The target is a DUF1877 domain-containing protein from Streptomyces.

Target sequence: MSLTSEIFLLREDGSRHILGIEEDTRPDGTDLAGPESWRTKVWGSPSIRRIGARFLPALVDVDDGEVVAPAQIPAFLDEIALVRAESTRLATETCTPDRTVEQHTRHIESRLDGIEASARYAQRLGAGLLIW

Starting minibinder sequence: QSYEDISDAELLALLDSFADKEYYKDRGIDKVTRSDRRFMKRASKFFKNGEISKKFAYLYLVEFVKENLQ

Structure prediction before any mutation:
């Protein structure tokens, strides 16, 4: 299983409508947020929290992830930029023996690209974002 | 064989059953992980809360069965 993002609109009563497959026009792969292990090993890691990320750890919480509300998307984009600037540090501290730090950095940056694109997609729609 | 052929109650019951570790223990299935069950738990919650459509929930159910139970 991979972590995937979904886009949601708020209804007038405050409930969420998560875009279905035919409603979601993001390019293929844009929704991918990394392997399931990254819930705790990368996006929920002590390392990313020390960098100052708050949204990503909350999005992937093991019990019940928080969402990024539509109003919060600009702050989330700022966090993505912060994490991207520290991607080598994050990769070094979270790398597993099965890959080099360079390979891990590139994979993290690739998934950040998708998460950023998804956040900008949500922003264009006035929507929020969650991760399964 | 489509999401229209199953009732909302039946779909919810299946999602809840597949979220439950006892379902697998009772049937001797050991390849389904906690992460797989969590996925079904979230799908059940989203469907119950009206956050995903029946069609959406059904597609996730079908993919889960295909990947984990066949």
């Amino acid at each position: 299983m991979s972590l995937t993002s979904e886009i949601f609109l708020l209804r007038e009563d405050g409930s969420r409508h998560i875009l279905g497959i035919e409603e979601d026009t993001r390019p293929d792969g844009t929704d991918l947020a990394g392997p399931e292990s990254w819930r705790t090993k990368v996006w929920g890691s002590p390392s990313i929290r020390r960098i100052g990320a708050r949204f990503l750890p909350a999005l992937v919480d093991v019990d019940d992830g928080e969402v990024v509300a539509p109003a919060q998307i600009p702050a989330f984009l700022d966090e993505i930029a912060l994490v991207r600037a520290e991607s080598t540090r994050l990769a070094t501290e979270t790398c597993t023996p099965d890959r080099t730090v360079e390979q891990h950095t590139r994979h993290i940056e690739s998934r950040l690209d998708g998460i950023e694109a998804s956040a900008r997609y949500a922003q264009r729609l006035g929507a929020g974002l969650l991760i399964w | 064989q489509s999401y229209e052929d199953i009732s909302d109650a039946e779909l919810l019951a299946l999602l809840d059953s597949f979220a439950d570790k006892e379902y697998y223990k009772d049937r001797g299935i050991d390849k389904v992980t906690r992460s797989d069950r969590r996925f079904m738990k979230r799908a059940s919650k989203f469907f119950k809360n009206g956050e995903i459509s029946k069609k959406f929930a059904y597609l996730y159910l079908v993919e889960f069965v295909k990947e984990n139970l066949q």

Every structure and outcome here is a computed view of the interface, not a laboratory measurement.

## Design 1

Q: The R38F, K45Q variant is predicted to bind better than the template, the best design so far (here the starting one). Agree or disagree?

A: Disagree; it is predicted to bind worse, and the template stays. In the binder's third helix, Arg38 forms a salt bridge with target Glu36 and hydrogen-bonds to the target's Val62 backbone. Phenylalanine can do neither, which may matter more than changing binder Lys45, which only grazes target Asp64. The variant has no reliable placement to confirm this.

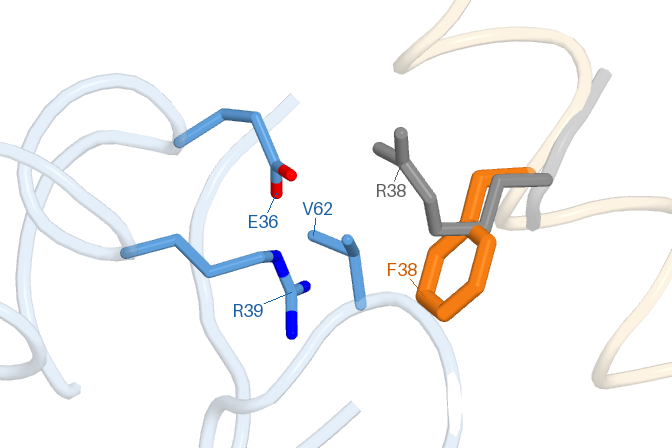
R38F beside target Glu36, Arg39 and Val62, with the old side chain gray, the new one orange and target residues blue. The close-ups each come from a single predicted structure, whose polar contacts are dashed; only those that persist from model to model count as bonds in the text.

## Design 2

Q: How do Y3W, K31R and F56K affect predicted binding?

A: The effect is neutral: predicted binding is about the same, so the template stays. Binder loop positions 3 and 31 make no lasting contact before or after. In the fourth helix, Phe56 rests against target Gly20, whereas Lys56 forms a salt bridge with target Glu6 and a hydrogen bond to the target's Leu19 backbone. Here the trade brings no evident gain.

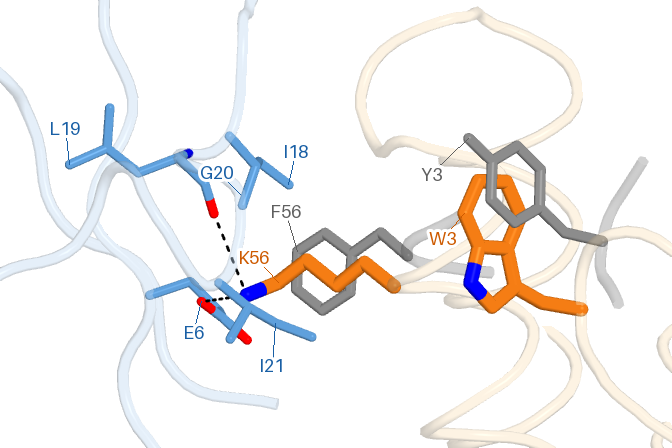
F56K and Y3W, with target Glu6 and Ile18 through Ile21.

## Design 3

Q: Does the F39K, I52M, F56K variant retain less predicted affinity than the template?

A: No, it is predicted to hold far more and becomes the template. Binder Phe39 packs against target Met1 and Trp132; Lys39 still lies against Trp132 and adds hydrogen bonds to the target backbone at Ser2 and Trp132. The longer Met52 keeps the binder loop on target Ile18 while also reaching Trp132. Binder Lys56 again engages target Glu6 and Leu19, and binder Arg38 gains a salt bridge with target Asp63. Since F56K brought no gain in design 2, the other mutations probably contribute, though neither is isolated.

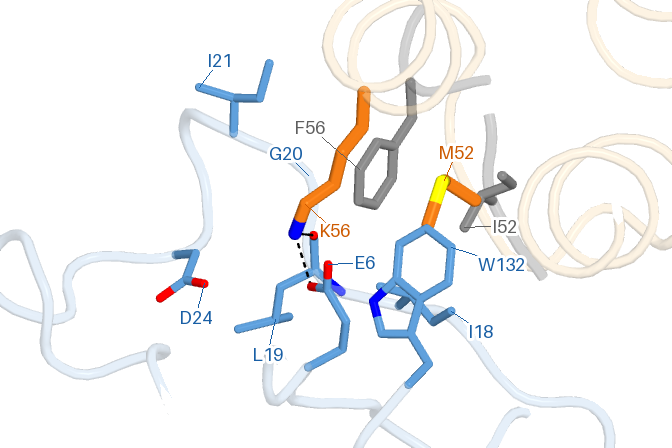
F56K and I52M, with target Glu6, Ile18, Leu19, Asp24 and Trp132.

## Design 4

Q: Agree or disagree: R34A, R42Y and F46L together improve predicted binding.

A: Disagree; predicted binding is far worse, and the template stays. Binder Phe46 spans target Ile18, Leu130 and Trp132, but the smaller leucine reaches only Ile18, a plausible cost on this hydrophobic patch. Like Arg42, binder Tyr42 packs on target Trp132, and it adds a hydrogen bond to the target's Val62 backbone. Binder Arg38 loses its bridge to target Asp63, while position 34 remains out of steady contact.

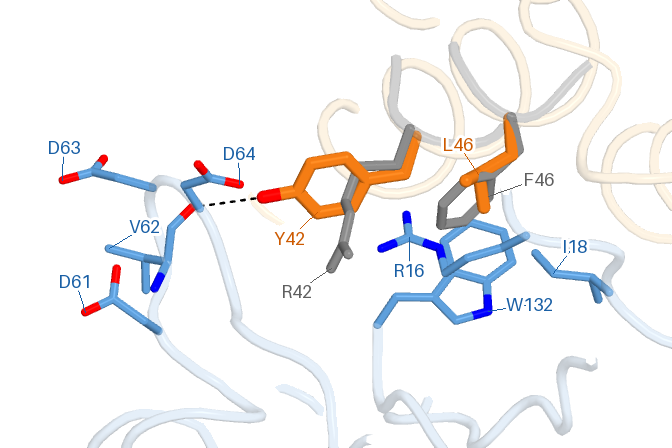
R42Y and F46L, with target Arg16, Ile18, Asp61 through Asp64 and Trp132.

## Design 5

Q: Characterise the predicted effect of R38V, R42L, E51L and E67D on binding.

A: Strongly unfavourable: predicted binding suffers, so the template stays. The variant cannot be placed with confidence, leaving only the old contacts as clues. Binder Glu51 pairs backbones with target Ile18 and forms a salt bridge with target Arg16; leucine cannot supply that charge. Binder Val38 likewise cannot bridge to target Asp63. The mutations also replace binder Arg42, which lies on target Trp132, and shorten Glu67, which grazes target Met1.

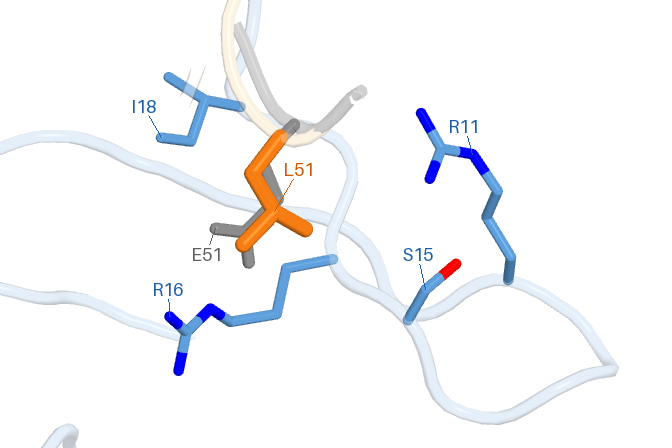
E51L laid onto the template's pose, with target Arg11, Ser15, Arg16 and Ile18.

## Design 6

Q: Is the A43F, E51Y, K56R, Y60F variant expected to retain less affinity than the template?

A: Yes, it is expected to retain far less, and is dropped. No dependable pose emerges. Binder Ala43 already touches target Trp132, so phenylalanine may crowd it. Y60F removes the hydroxyl that bonds to target Glu6, and E51Y removes the charge facing target Arg16. Binder Arg56 stays positive but may not fit as lysine does.

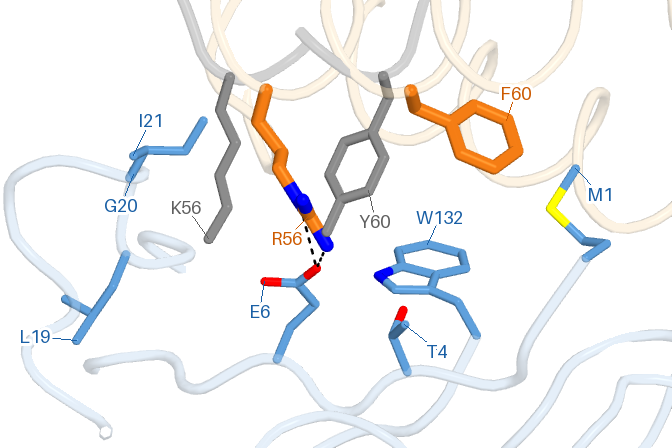
K56R and Y60F, with target Met1, Thr4, Glu6, Leu19, Ile21 and Trp132.

## Design 7

Q: The S53G, K55E variant is a better predicted binder than the template. Agree or disagree?

A: Agree; it is predicted to bind better and becomes the template. Binder Ser53 only brushes target Gly20, and glycine makes no steady contact. Binder Glu55 still packs on target Ile21 but gives up Lys55's salt bridge with target Glu22. Elsewhere, binder Lys45 gains a bridge to target Asp64, and binder Lys56 packs against target Glu6. The mutated residues' own contacts do not explain the gain.

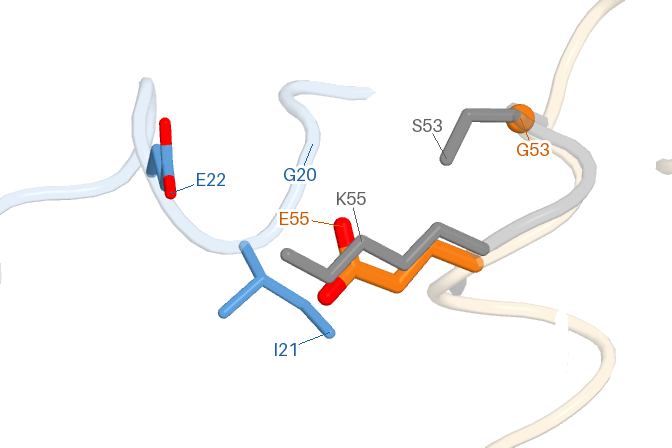
K55E and S53G, with target Gly20, Ile21 and Glu22.

## Design 8

Q: What effect do R42E, E51K and L59R have on modelled binding?

A: A very unfavourable one: modelled binding falls sharply, and the template stays. The variant's position is uncertain. E51K turns the partner of target Arg16 into a like charge, and L59R puts a charge where leucine packs on target Ile21; either could hurt. R42E should relieve repulsion from target Arg39, though it also replaces a side chain lying on target Trp132.

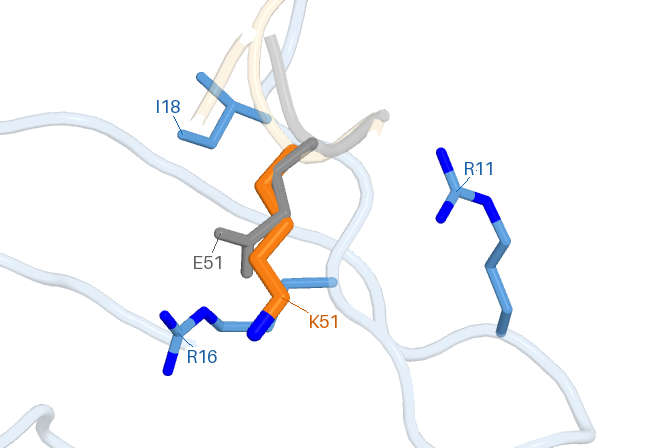
E51K laid onto the template's pose, with target Arg11, Arg16 and Ile18.

## Design 9

Q: Does the K45L, F46L, E55K variant retain less computed affinity than the template?

A: Yes, computed affinity is far lower, so the template stays. No trustworthy pose is found. K45L removes the charge paired with target Asp64, and E55K undoes a mutation from design 7. F46L again shrinks the residue covering target Ile18, Leu130 and Trp132. Its presence in design 4 too makes it a suspect, although it is never tested alone.

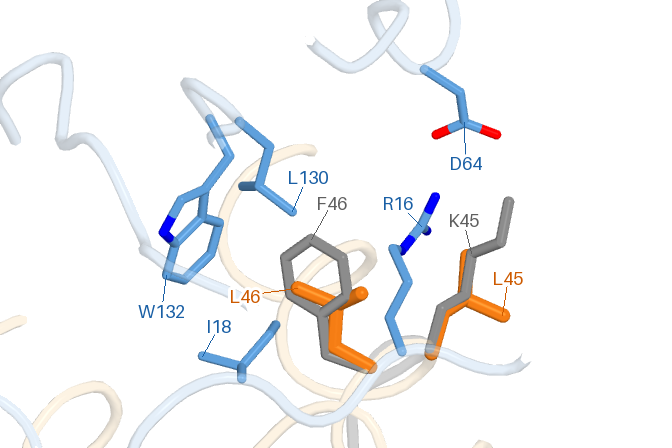
F46L and K45L laid onto the template's pose, with target Arg16, Ile18, Asp64, Leu130 and Trp132.

## Design 10

Q: Agree or disagree: the D36S, M52E, E67Y variant is expected to bind better than the template.

A: Disagree; it is expected to bind far worse, and is dropped. Its placement is unreliable. Binder Met52 lies against target Ile18 and Trp132, greasy neighbours that probably suit a carboxylate poorly. The other mutations are near target Met1, which binder Asp36 grazes and whose backbone hydrogen-bonds to binder Glu67.

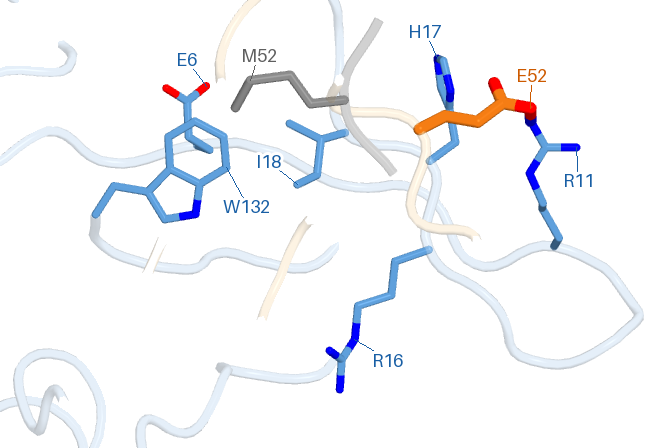
M52E, with target Glu6, Arg11, Arg16, Ile18 and Trp132.

## Design 11

Q: Characterise the effect of G50A, E55L and E67D on predicted binding.

A: Strongly unfavourable: predicted binding suffers, and the template stays. Binder Ala50 keeps the backbone hydrogen bond to target Arg11, and binder Leu55 still packs on target Ile21. The shorter Asp67 loses the binder's hydrogen bond from that position to target Met1, and binder Lys45 loses its bridge to target Asp64. These modest changes do not fully explain so large a drop; alanine might also strain a loop suited to glycine.

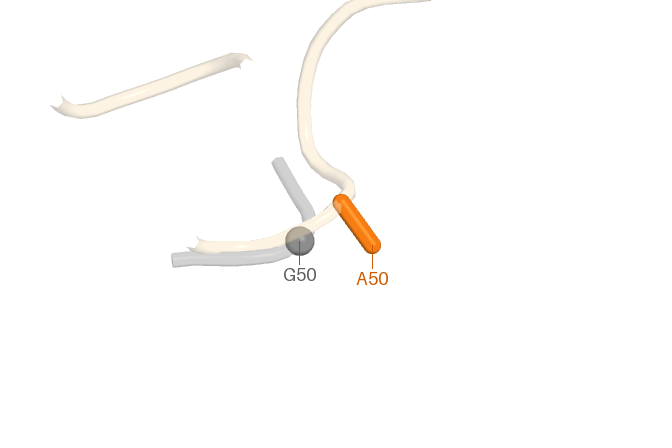
G50A, with no target residue close enough to be drawn.

## Design 12

Q: Is the Y24F, K31R, L59Y, E63L variant predicted to retain less affinity than the template?

A: No, it is predicted to hold more and becomes the template. Binder Glu63 makes no steady contact, whereas Leu63 packs against target Met1, a fitting hydrophobic partner. Binder Tyr59 takes over leucine's packing on target Ile21, and positions 24 and 31 remain outside the interface. Binder Asp36 now also engages target Met1, and binder Arg38 bridges to target Glu36, though the bridge to target Asp64 disappears. Better enclosure of Met1 is a plausible cause, but no mutation is isolated.

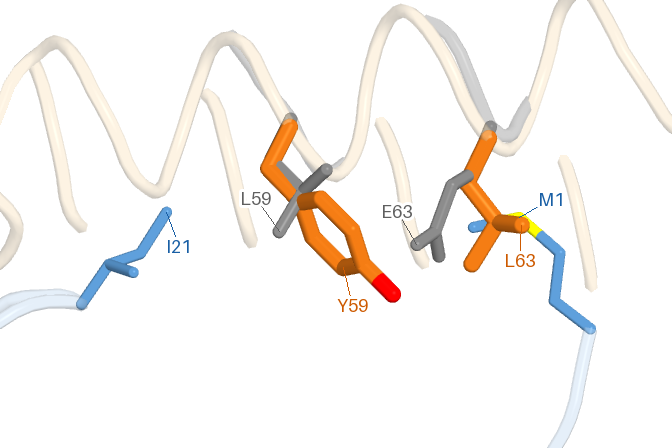
L59Y and E63L, with target Met1 and Ile21.

## Design 13

Q: The K56E, L63Q variant is predicted to be a better binder than the template. Agree or disagree?

A: Disagree; it is predicted to be far worse, and the template stays. Binder Lys56 bridges to target Glu6 and Asp24 and bonds to the target's Leu19 backbone. Glutamate loses all this and sets a like charge beside Glu6. Binder Gln63 no longer holds target Met1, and neither do binder Met40 and Glu67. Both sites probably contribute.

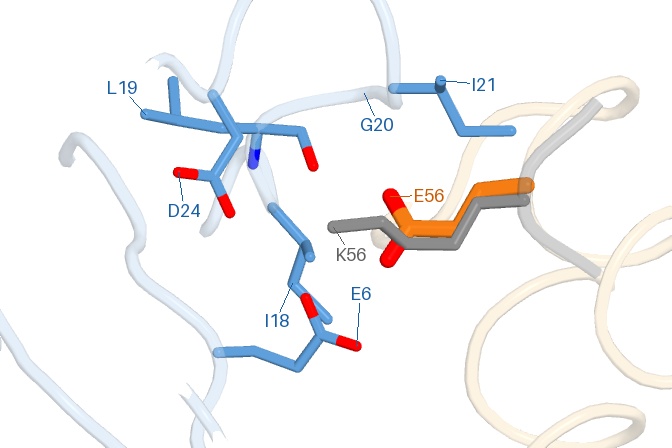
K56E, with target Glu6, Ile18 through Ile21 and Asp24.

## Design 14

Q: How do K39A, K56L and F64Y affect computed binding?

A: Very unfavourably: computed binding is far weaker, so the template stays. Binder Lys39 packs on target Met1 and Trp132 and hydrogen-bonds to target Ser2, Thr4 and Trp132; alanine scarcely reaches the surface. Binder Leu56 only skims the site where lysine paired with target Glu6 and Asp24. Binder Tyr64 preserves phenylalanine's packing on target Met1, so the missing lysines are the likelier explanation.

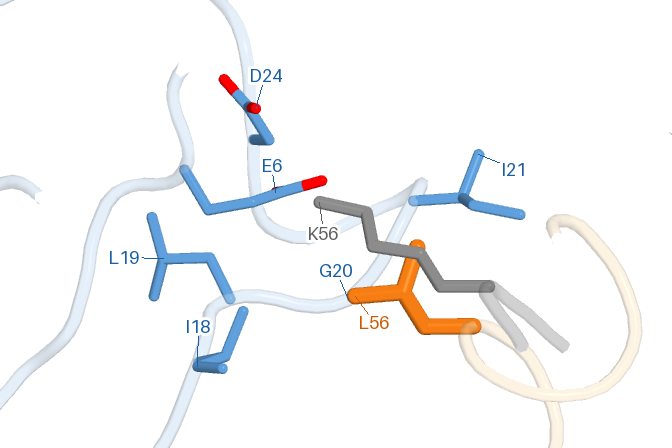
K56L, with target Glu6, Ile18 through Ile21 and Asp24.

## Design 15

Q: Does the R38Q, M52Q variant retain less predicted affinity than the template?

A: Yes, it is predicted to retain far less, and is dropped. It has no convincing pose. Binder Gln38 cannot form Arg38's salt bridge with target Glu36. Binder Gln52 is close to methionine in size but polar, probably a poorer match for target Ile18 and Trp132.

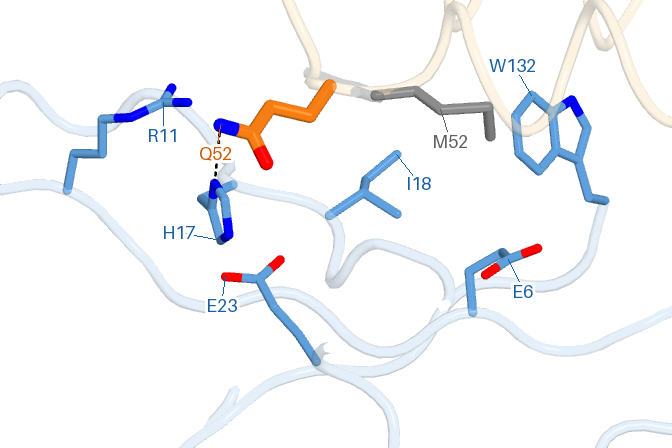
M52Q, with target Glu6, Arg11, Ile18 and Trp132.

## Design 16

Q: Agree or disagree: D36W, K39R, M52F and K56F together improve modelled binding.

A: Disagree; modelled binding is far worse, and the template stays. The binder adopts a different pose. Its Trp36, Phe52 and Phe56 make no steady contact, abandoning their predecessors' holds on target Met1, Ile18, Trp132 and Glu6. Binder Arg39 packs on target Ile21 instead of Met1 and Trp132. Together, the bulkier side chains may not fit the original arrangement.

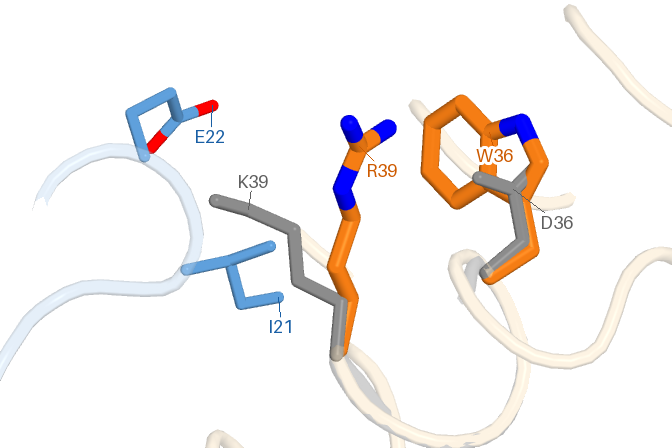
K39R and D36W, with the old binder laid onto the new pose beside target Ile21 and Glu22.

## The final design

The best is design 12, which has a confidently predicted interface and is expected to bind far better than the start. It carries Y24F, K31R, F39K, I52M, S53G, K55E, F56K, L59Y and E63L.

Final sequence: QSYEDISDAELLALLDSFADKEYFKDRGIDRVTRSDRRKMKRASKFFKNGEMGKEKAYYYLVLFVKENLQ

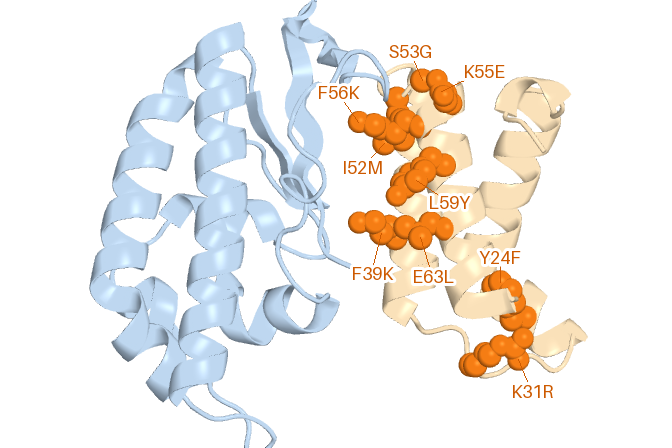
The final complex, with the target pale blue, the binder pale orange and side chains that differ from the start as orange spheres.

## What this target wants

Because the mutations come in groups, each preference is an inference. The predictions favour hydrophobic cover for target Ile18, Leu130 and Trp132, supplied by the binder's aromatic Phe46, flexible Met52 and small Ala43, with Arg42 also lying on Trp132. They favour surrounding target Met1 with binder Met40, Leu63 and Phe64, while binder Asp36 and Glu67 bond to its backbone. Binder Tyr59 covers target Ile21.

Among polar contacts, they favour lysine at binder position 39, reaching target Ser2, Thr4 and Trp132, and at 56, facing target Glu6 and Asp24 with help from binder Tyr60 at Glu6. Binder Glu51 suits target Arg16, and binder Arg38 suits target Glu36.

The predictions argue against shrinking binder Phe46, making position 52 or 63 polar, shortening Glu67, or removing or reversing the charge at 38, 39, 51 or 56. They also discourage adding bulk at several snug positions at once.